# Designing a minibinder for an acyl carrier protein

The target is an acyl carrier protein from Acidimicrobiales.

Target sequence: MTTPTATRQDIVDTVYEACVEILQADRSTLSETTAFAADLEADSLALVEIVMVLEERFDLRIPEEDLDGVDTIGAAADLVSERLAAAA

Starting binder: PSEEEEAAEVARDAAQRVVEAIKSNPEASASFILKIIREAIYELYEVFDFIDDLNRDEFYAELRERLAQ

All structures and effects on binding described here come from computation, not from experiments.

## Helix 2 and the target's charged patch

What happens when the starting binder takes A30->G, K35->R and R38->M, all in helix 2?

Result: The variant is a poorer predicted binder, so the starting design remains the baseline. Methionine cannot form the salt bridges that R38 makes with target E55 and E64, and glycine lacks the methyl group that A30 rests against target S44 and L67. The variant cannot be placed reliably on the target, so the cause is uncertain.

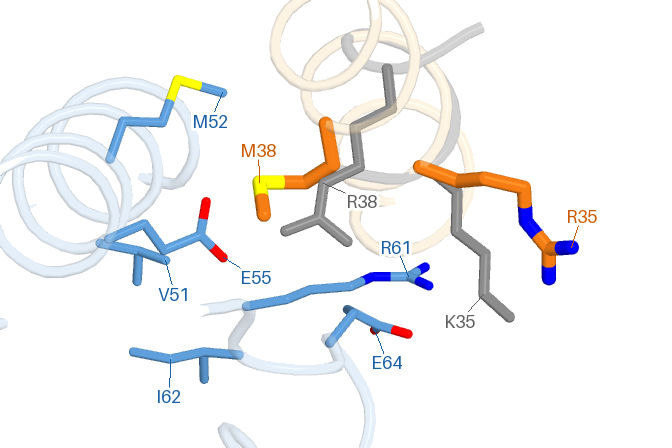
R38->M and K35->R, with old side chains in gray, new ones in orange and target residues, including E55, R61 and E64, in blue. These views use one predicted model apiece and draw its polar contacts as dashes; the text follows the consensus of the predictions, so the two can differ.

How does the binder respond to S31->R and L34->K in helix 2, with Y60->F in helix 3?

Result: Predicted affinity is about unchanged, and the baseline stays. R31 turns a hydrogen bond with target D68 into a salt bridge, and F60 reaches beyond target M52 to L45 and E49. K34 pairs with target E55 and hydrogen-bonds to the I62 backbone, but binder R38 loses those same interactions. This exchange of partners may explain why little is gained.

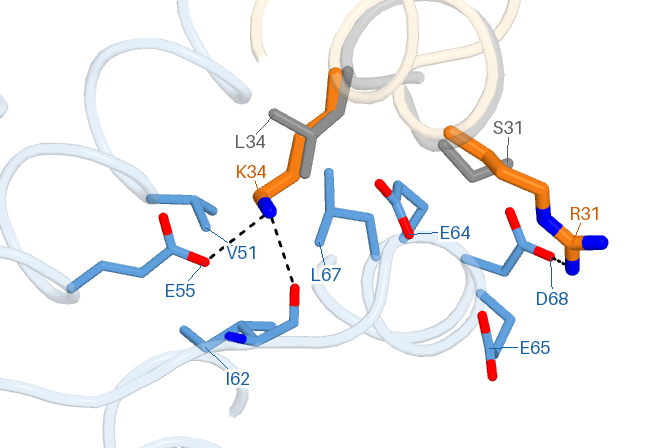
L34->K and S31->R beside target E55, I62, E64, E65 and D68.

What if L34->K and Y60->F come with R38->Q and Y42->D instead?

Result: This is a predicted gain, and all four substitutions enter the baseline. K34 again engages target E55 and the I62 backbone, while its carbon chain lies against V48 and L67, as the leucine's did. Q38 touches target R61 without arginine's like charge, and D42 forms a salt bridge with R61 where tyrosine had no stable partner. F60 covers target L45, V48, E49 and M52. Better charge matching around R61 is a plausible reason, though no substitution is tested alone.

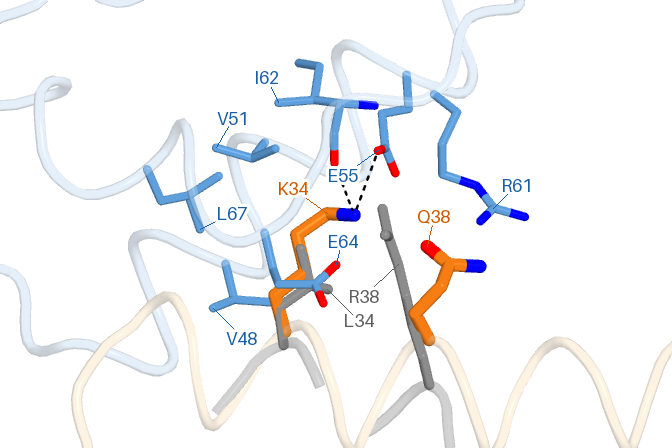
L34->K and R38->Q with target V48, E55, R61, I62 and E64.

## Around target S44, L45 and the acidic rim

What do A28->P, in the loop before helix 2, and L63->I, in helix 3, do together?

Result: Predicted affinity increases, and both are carried forward. Residue 28 only grazes target S44 before and after, and residue 63 stays against target L45, so the contacts do not explain the gain. Proline may stiffen the loop.

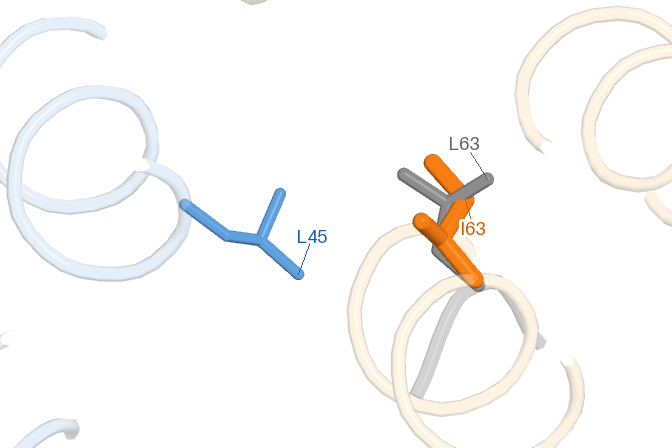
L63->I next to target L45.

How do two aromatic rings on helix 2, A30->F and Q38->Y, fare?

Result: They bring a predicted loss and are dropped. F30 leaves target S44 for L47 and V48, while Y38 leaves target R61 for M52 and a hydrogen bond to E55. Binder K34 loses its salt bridge with E55, which suggests that the new contacts come at the expense of a more useful one.

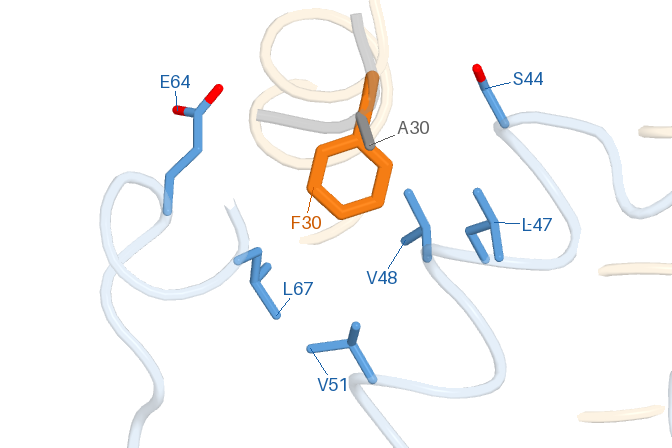
A30->F among target S44, L47, V48 and L67.

What follows from K35->Y in helix 2, plus R56->A, R64->D and L67->I in helix 3?

Result: Predicted affinity decreases, and the baseline holds. A56 gives up the arginine's salt bridge with target E56 and its contact with M52 and V53. D64 loses the bridge to target D43 and puts a negative charge near E49. Binder positions 35 and 67 keep similar contacts, so removing the arginines from this acidic surface is the likelier cause.

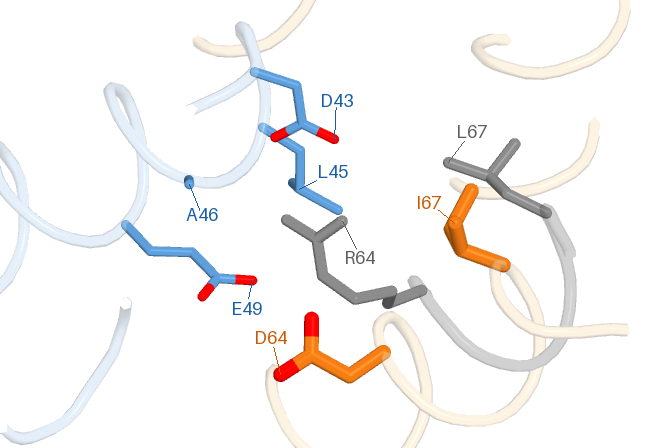
R64->D and L67->I near target D43, L45, A46 and E49.

What is the effect of S31->R combined with D53->P, in the loop before helix 3, and D57->A, within that helix?

Result: The variant is a better predicted binder and becomes the baseline. Where serine hydrogen-bonded to the backbone of target E64, R31 lies along E64 and E65 and pairs with D68. The other substitutions remove negative charges near target E56 (position 53) and near E21 and E49 (position 57). Since S31->R also appears in the earlier variant with no net change, reduced repulsion may be an important part of the gain.

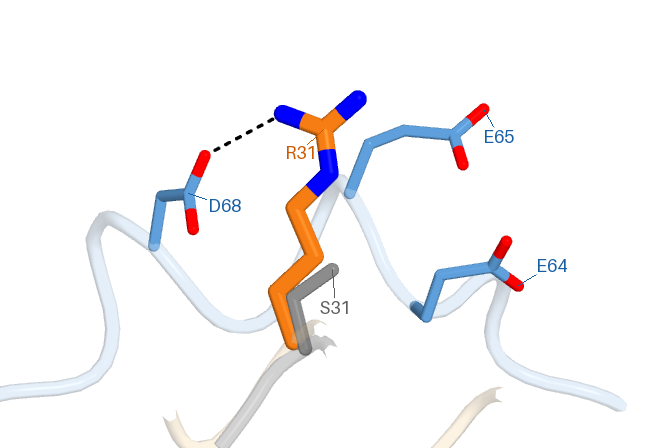
S31->R alongside target E64, E65 and D68.

## The hydrophobic face at target V48 and M52

How does the interface take the aliphatic pair A30->L and F60->I?

Result: The predicted loss is large, and neither is kept. L30 adds contact with target L47 and V48 but loses the backbone hydrogen bond to S44. I60 still meets target L45 and E49 but no longer reaches V48 or M52. Too much bulk at position 30, too little reach at 60, or both could be responsible.

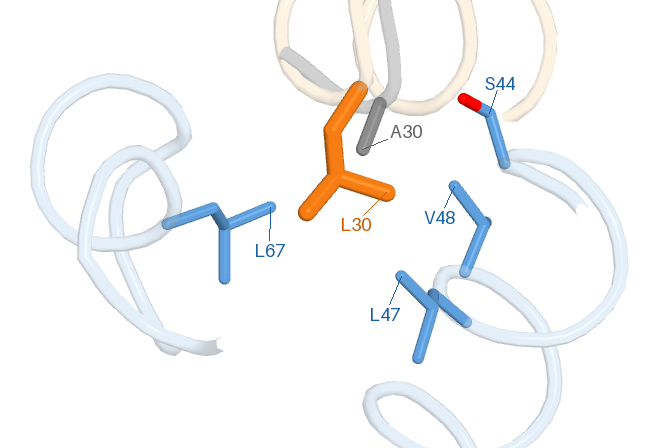
A30->L with target S44, L47, V48 and L67.

What comes of I33->F and K35->W in helix 2, together with F60->Y?

Result: This is a far poorer predicted binder, and the baseline stands. F33 loses the isoleucine's contact with target V48, and Y60 lets go of L45 and V48, while W35 stays on target E64. Binder I37 and R56 also come away from target M52. The larger side chains seem to fit this nonpolar face less closely.

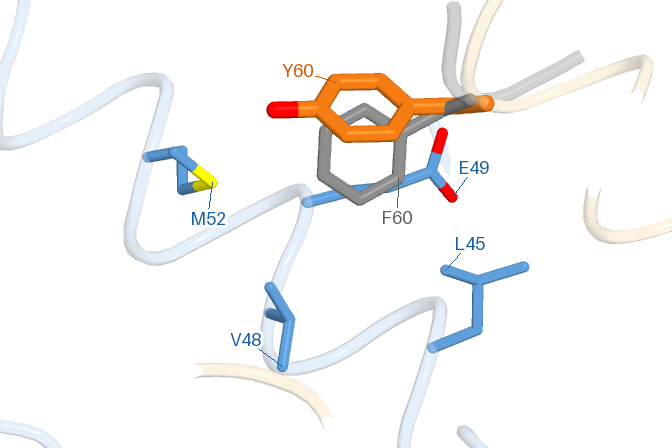
F60->Y facing target L45, V48, E49 and M52.

Where do A30->S, K34->M and F60->V lead?

Result: Predicted affinity decreases, so the variant is set aside. S30 hydrogen-bonds to the backbone of target S44. M34 preserves the lysine's packing but loses its bonds to target E55 and the I62 backbone, the latter now taken by binder Q38. V60 falls short of target L45 and V48, and binder R56 loses its bridge to E56. Both polar and nonpolar losses probably contribute.

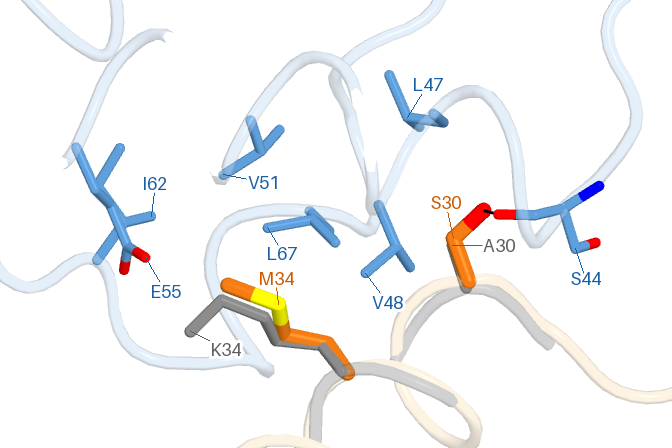
K34->M and A30->S amid target S44, L47, V48, E55 and I62.

## Charged side chains flanking the core

What happens with K35->R, Q38->R, R64->E and the loop substitution L54->E?

Result: Predicted affinity decreases sharply, and none is retained. R38 gains a salt bridge with target E55 but brings positive charge back beside R61. The new glutamate at binder position 64 forfeits the bridge to target D43 and sits near the like-charged E49. Position 35 keeps its contact, and 54 has no lasting one either way, so the two charge mismatches are the likeliest explanation.

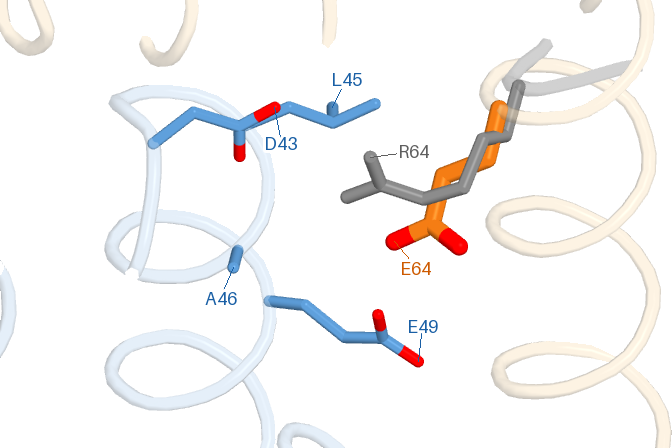
R64->E close to target D43, L45, A46 and E49.

How do the charge-preserving K34->R and K35->R perform alongside L67->A?

Result: They give a predicted loss, leaving the baseline in place. R34 keeps the bridge to target E55, but misses the I62 backbone and approaches the positive R61, which loses its pairing with binder D42. R35 only brushes target E64, and A67 loses a faint contact with target L45. Lysine's compact tip may suit position 34 better than arginine's broad one.

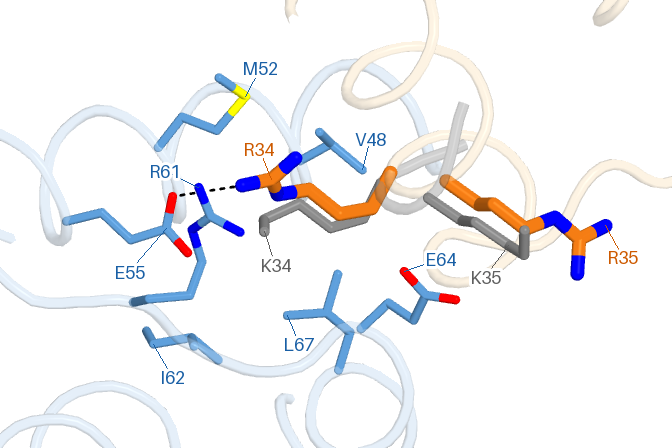
K34->R and K35->R with target E55, R61, I62 and E64.

What do R31->I, K35->E and Q38->H do along helix 2?

Result: The variant is a much poorer predicted binder and is discarded. I31 still lies on target E64 and E65 but cannot pair with D68. E35 withdraws from target E64, H38 makes only glancing contacts, and binder D42 loses its bridge to R61. Shedding positive charge opposite an acidic stretch plausibly accounts for much of the loss.

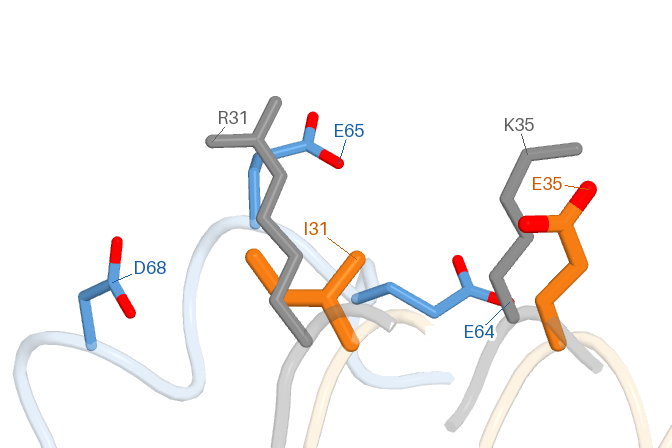
R31->I and K35->E opposite target E64, E65 and D68.

## Along helix 2, between target S44 and R61

How does I37->V in helix 2 fare with K35->Y and L67->F?

Result: A large predicted loss follows, and the baseline is unchanged. V37 still touches target M52, and Y35 still touches target E64. F67 loses a marginal contact with target L45, and binder A30 no longer nestles against S44. These modest changes do not explain the size of the drop.

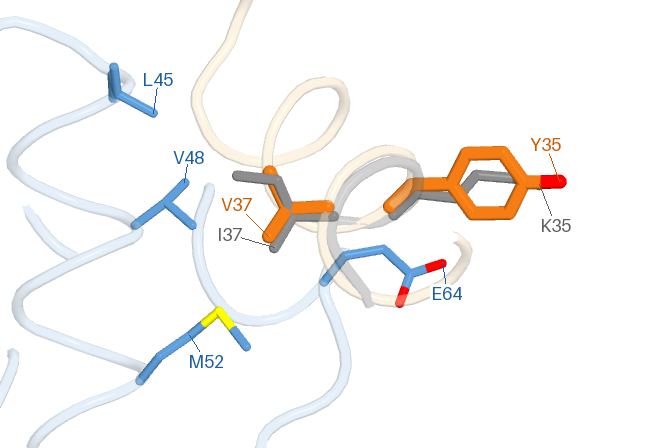
I37->V and K35->Y near target L45, V48, M52 and E64.

What if K34->I, D42->A, R56->F and F60->Y are made together?

Result: Predicted affinity decreases greatly, and nothing carries forward. The first three substitutions remove salt bridges with target E55, R61 and E56, respectively, and Y60 loses contact with V48. The binder shifts, with its I37 taking over target L45 and V48 from I33. The charged pairs may therefore help position the helices as well as attract the target.

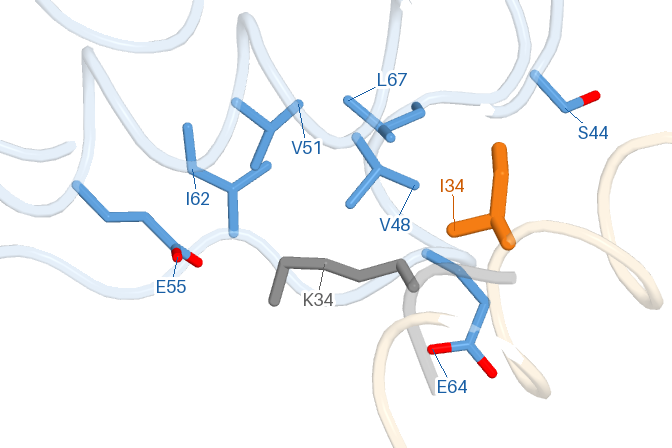
K34->I surrounded by target S44, V48, E55, I62, E64 and L67.

What is the outcome of I41->M and D42->Y in helix 2, with L67->E?

Result: This variant is a far poorer predicted binder and is not adopted. M41 keeps the isoleucine's contact with target M52, but Y42 replaces the salt bridge to R61 with a light touch. E67 brings a negative charge near target D43. A lost attraction and a new repulsion are the probable causes.

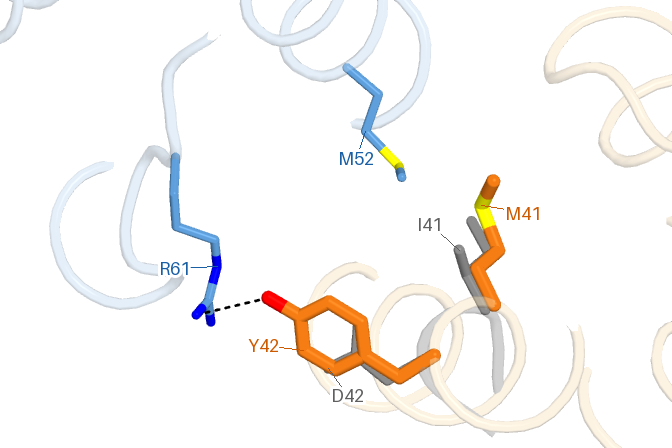
I41->M and D42->Y beside target M52 and R61.

What happens when the loop substitution S29->M accompanies K35->Y?

Result: There is a predicted loss, and the baseline remains. M29 skims target S44, as serine did, and also D68, while Y35 keeps the contact with target E64. The contacts offer no clear cause, although lysine's charge may be useful near that glutamate even without a salt bridge.

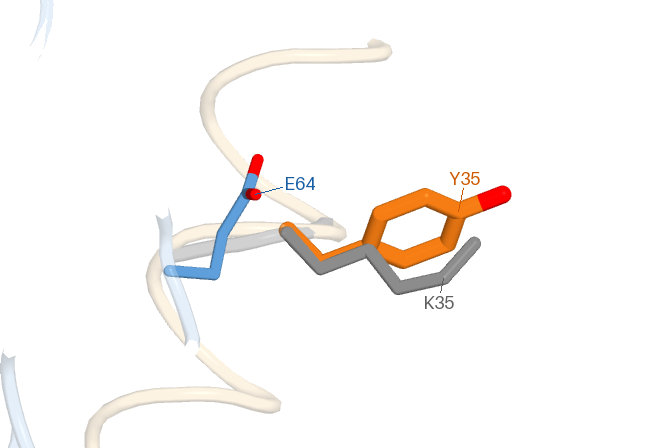
K35->Y next to target E64.

How do the nonpolar substitutions Q38->M, D42->M and A57->L affect the design?

Result: Predicted affinity decreases, and they are not kept. Neither methionine holds a stable contact, so target R61 loses both Q38 and its salt-bridge partner D42. L57 merely trades a faint contact with target E49 for one with E21. Leaving R61 without these polar neighbours likely matters most.

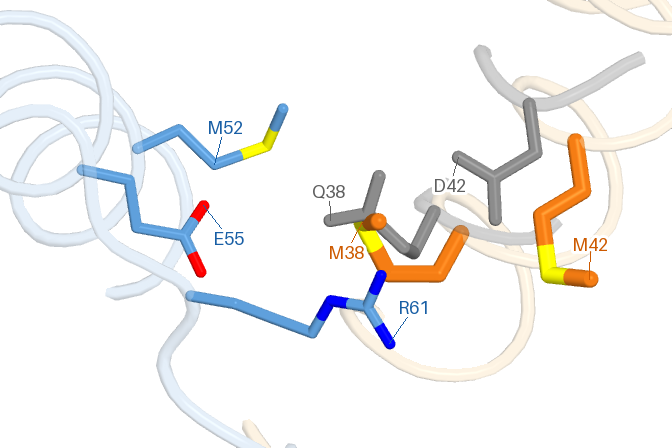
Q38->M and D42->M with target M52, E55 and R61.

## The whole interface

The best design is the baseline established by S31->R, D53->P and D57->A, which also carries A28->P, L34->K, R38->Q, Y42->D, Y60->F and L63->I. It is a far better predicted binder than the starting design, and its interface is modelled with confidence.

Final binder: PSEEEEAAEVARDAAQRVVEAIKSNPEPSARFIKKIIQEAIDELYEVFDFIDPLNRAEFFAEIRERLAQ

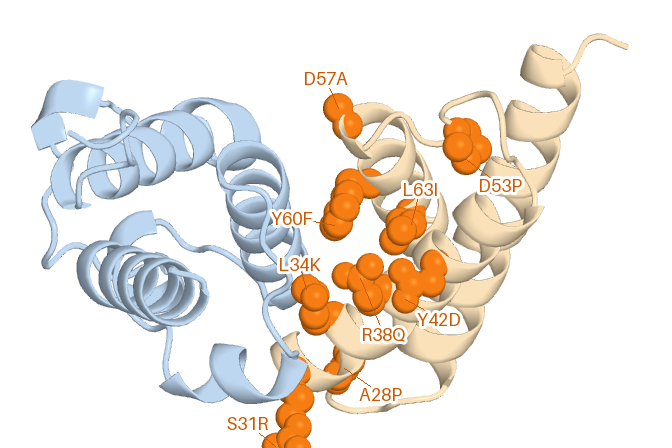
The final complex, with the target in pale blue, the binder in pale orange and side chains that differ from the start as orange spheres.

## What this target wants from a binder

The predictions favor a close-fitting nonpolar core bordered by matched charges. Because substitutions always come in groups, the preferences at single positions are inferences.

In the core, binder I33, I37, I41, F60 and I63 cover target L45, V48 and M52. Phenylalanine at position 60 spans more of this face than tyrosine, isoleucine or valine. Alanine is favored at position 30, against target S44.

At the border, the predictions favor lysine at binder position 34, where it both packs and bonds to target E55 and the I62 backbone. Arginines at 31, 56 and 64 pair with target D68, E56 and D43, and K35 lies beside target E64. The positive target R61 is best served by a neutral, polar Q38 and an acidic D42.

The predictions disfavor acidic side chains facing the acidic rim (binder positions 35, 53, 57, 64 and 67), arginine at 34 or 38 near target R61, extra bulk at 30 or 33, and trading salt bridges for nonpolar side chains.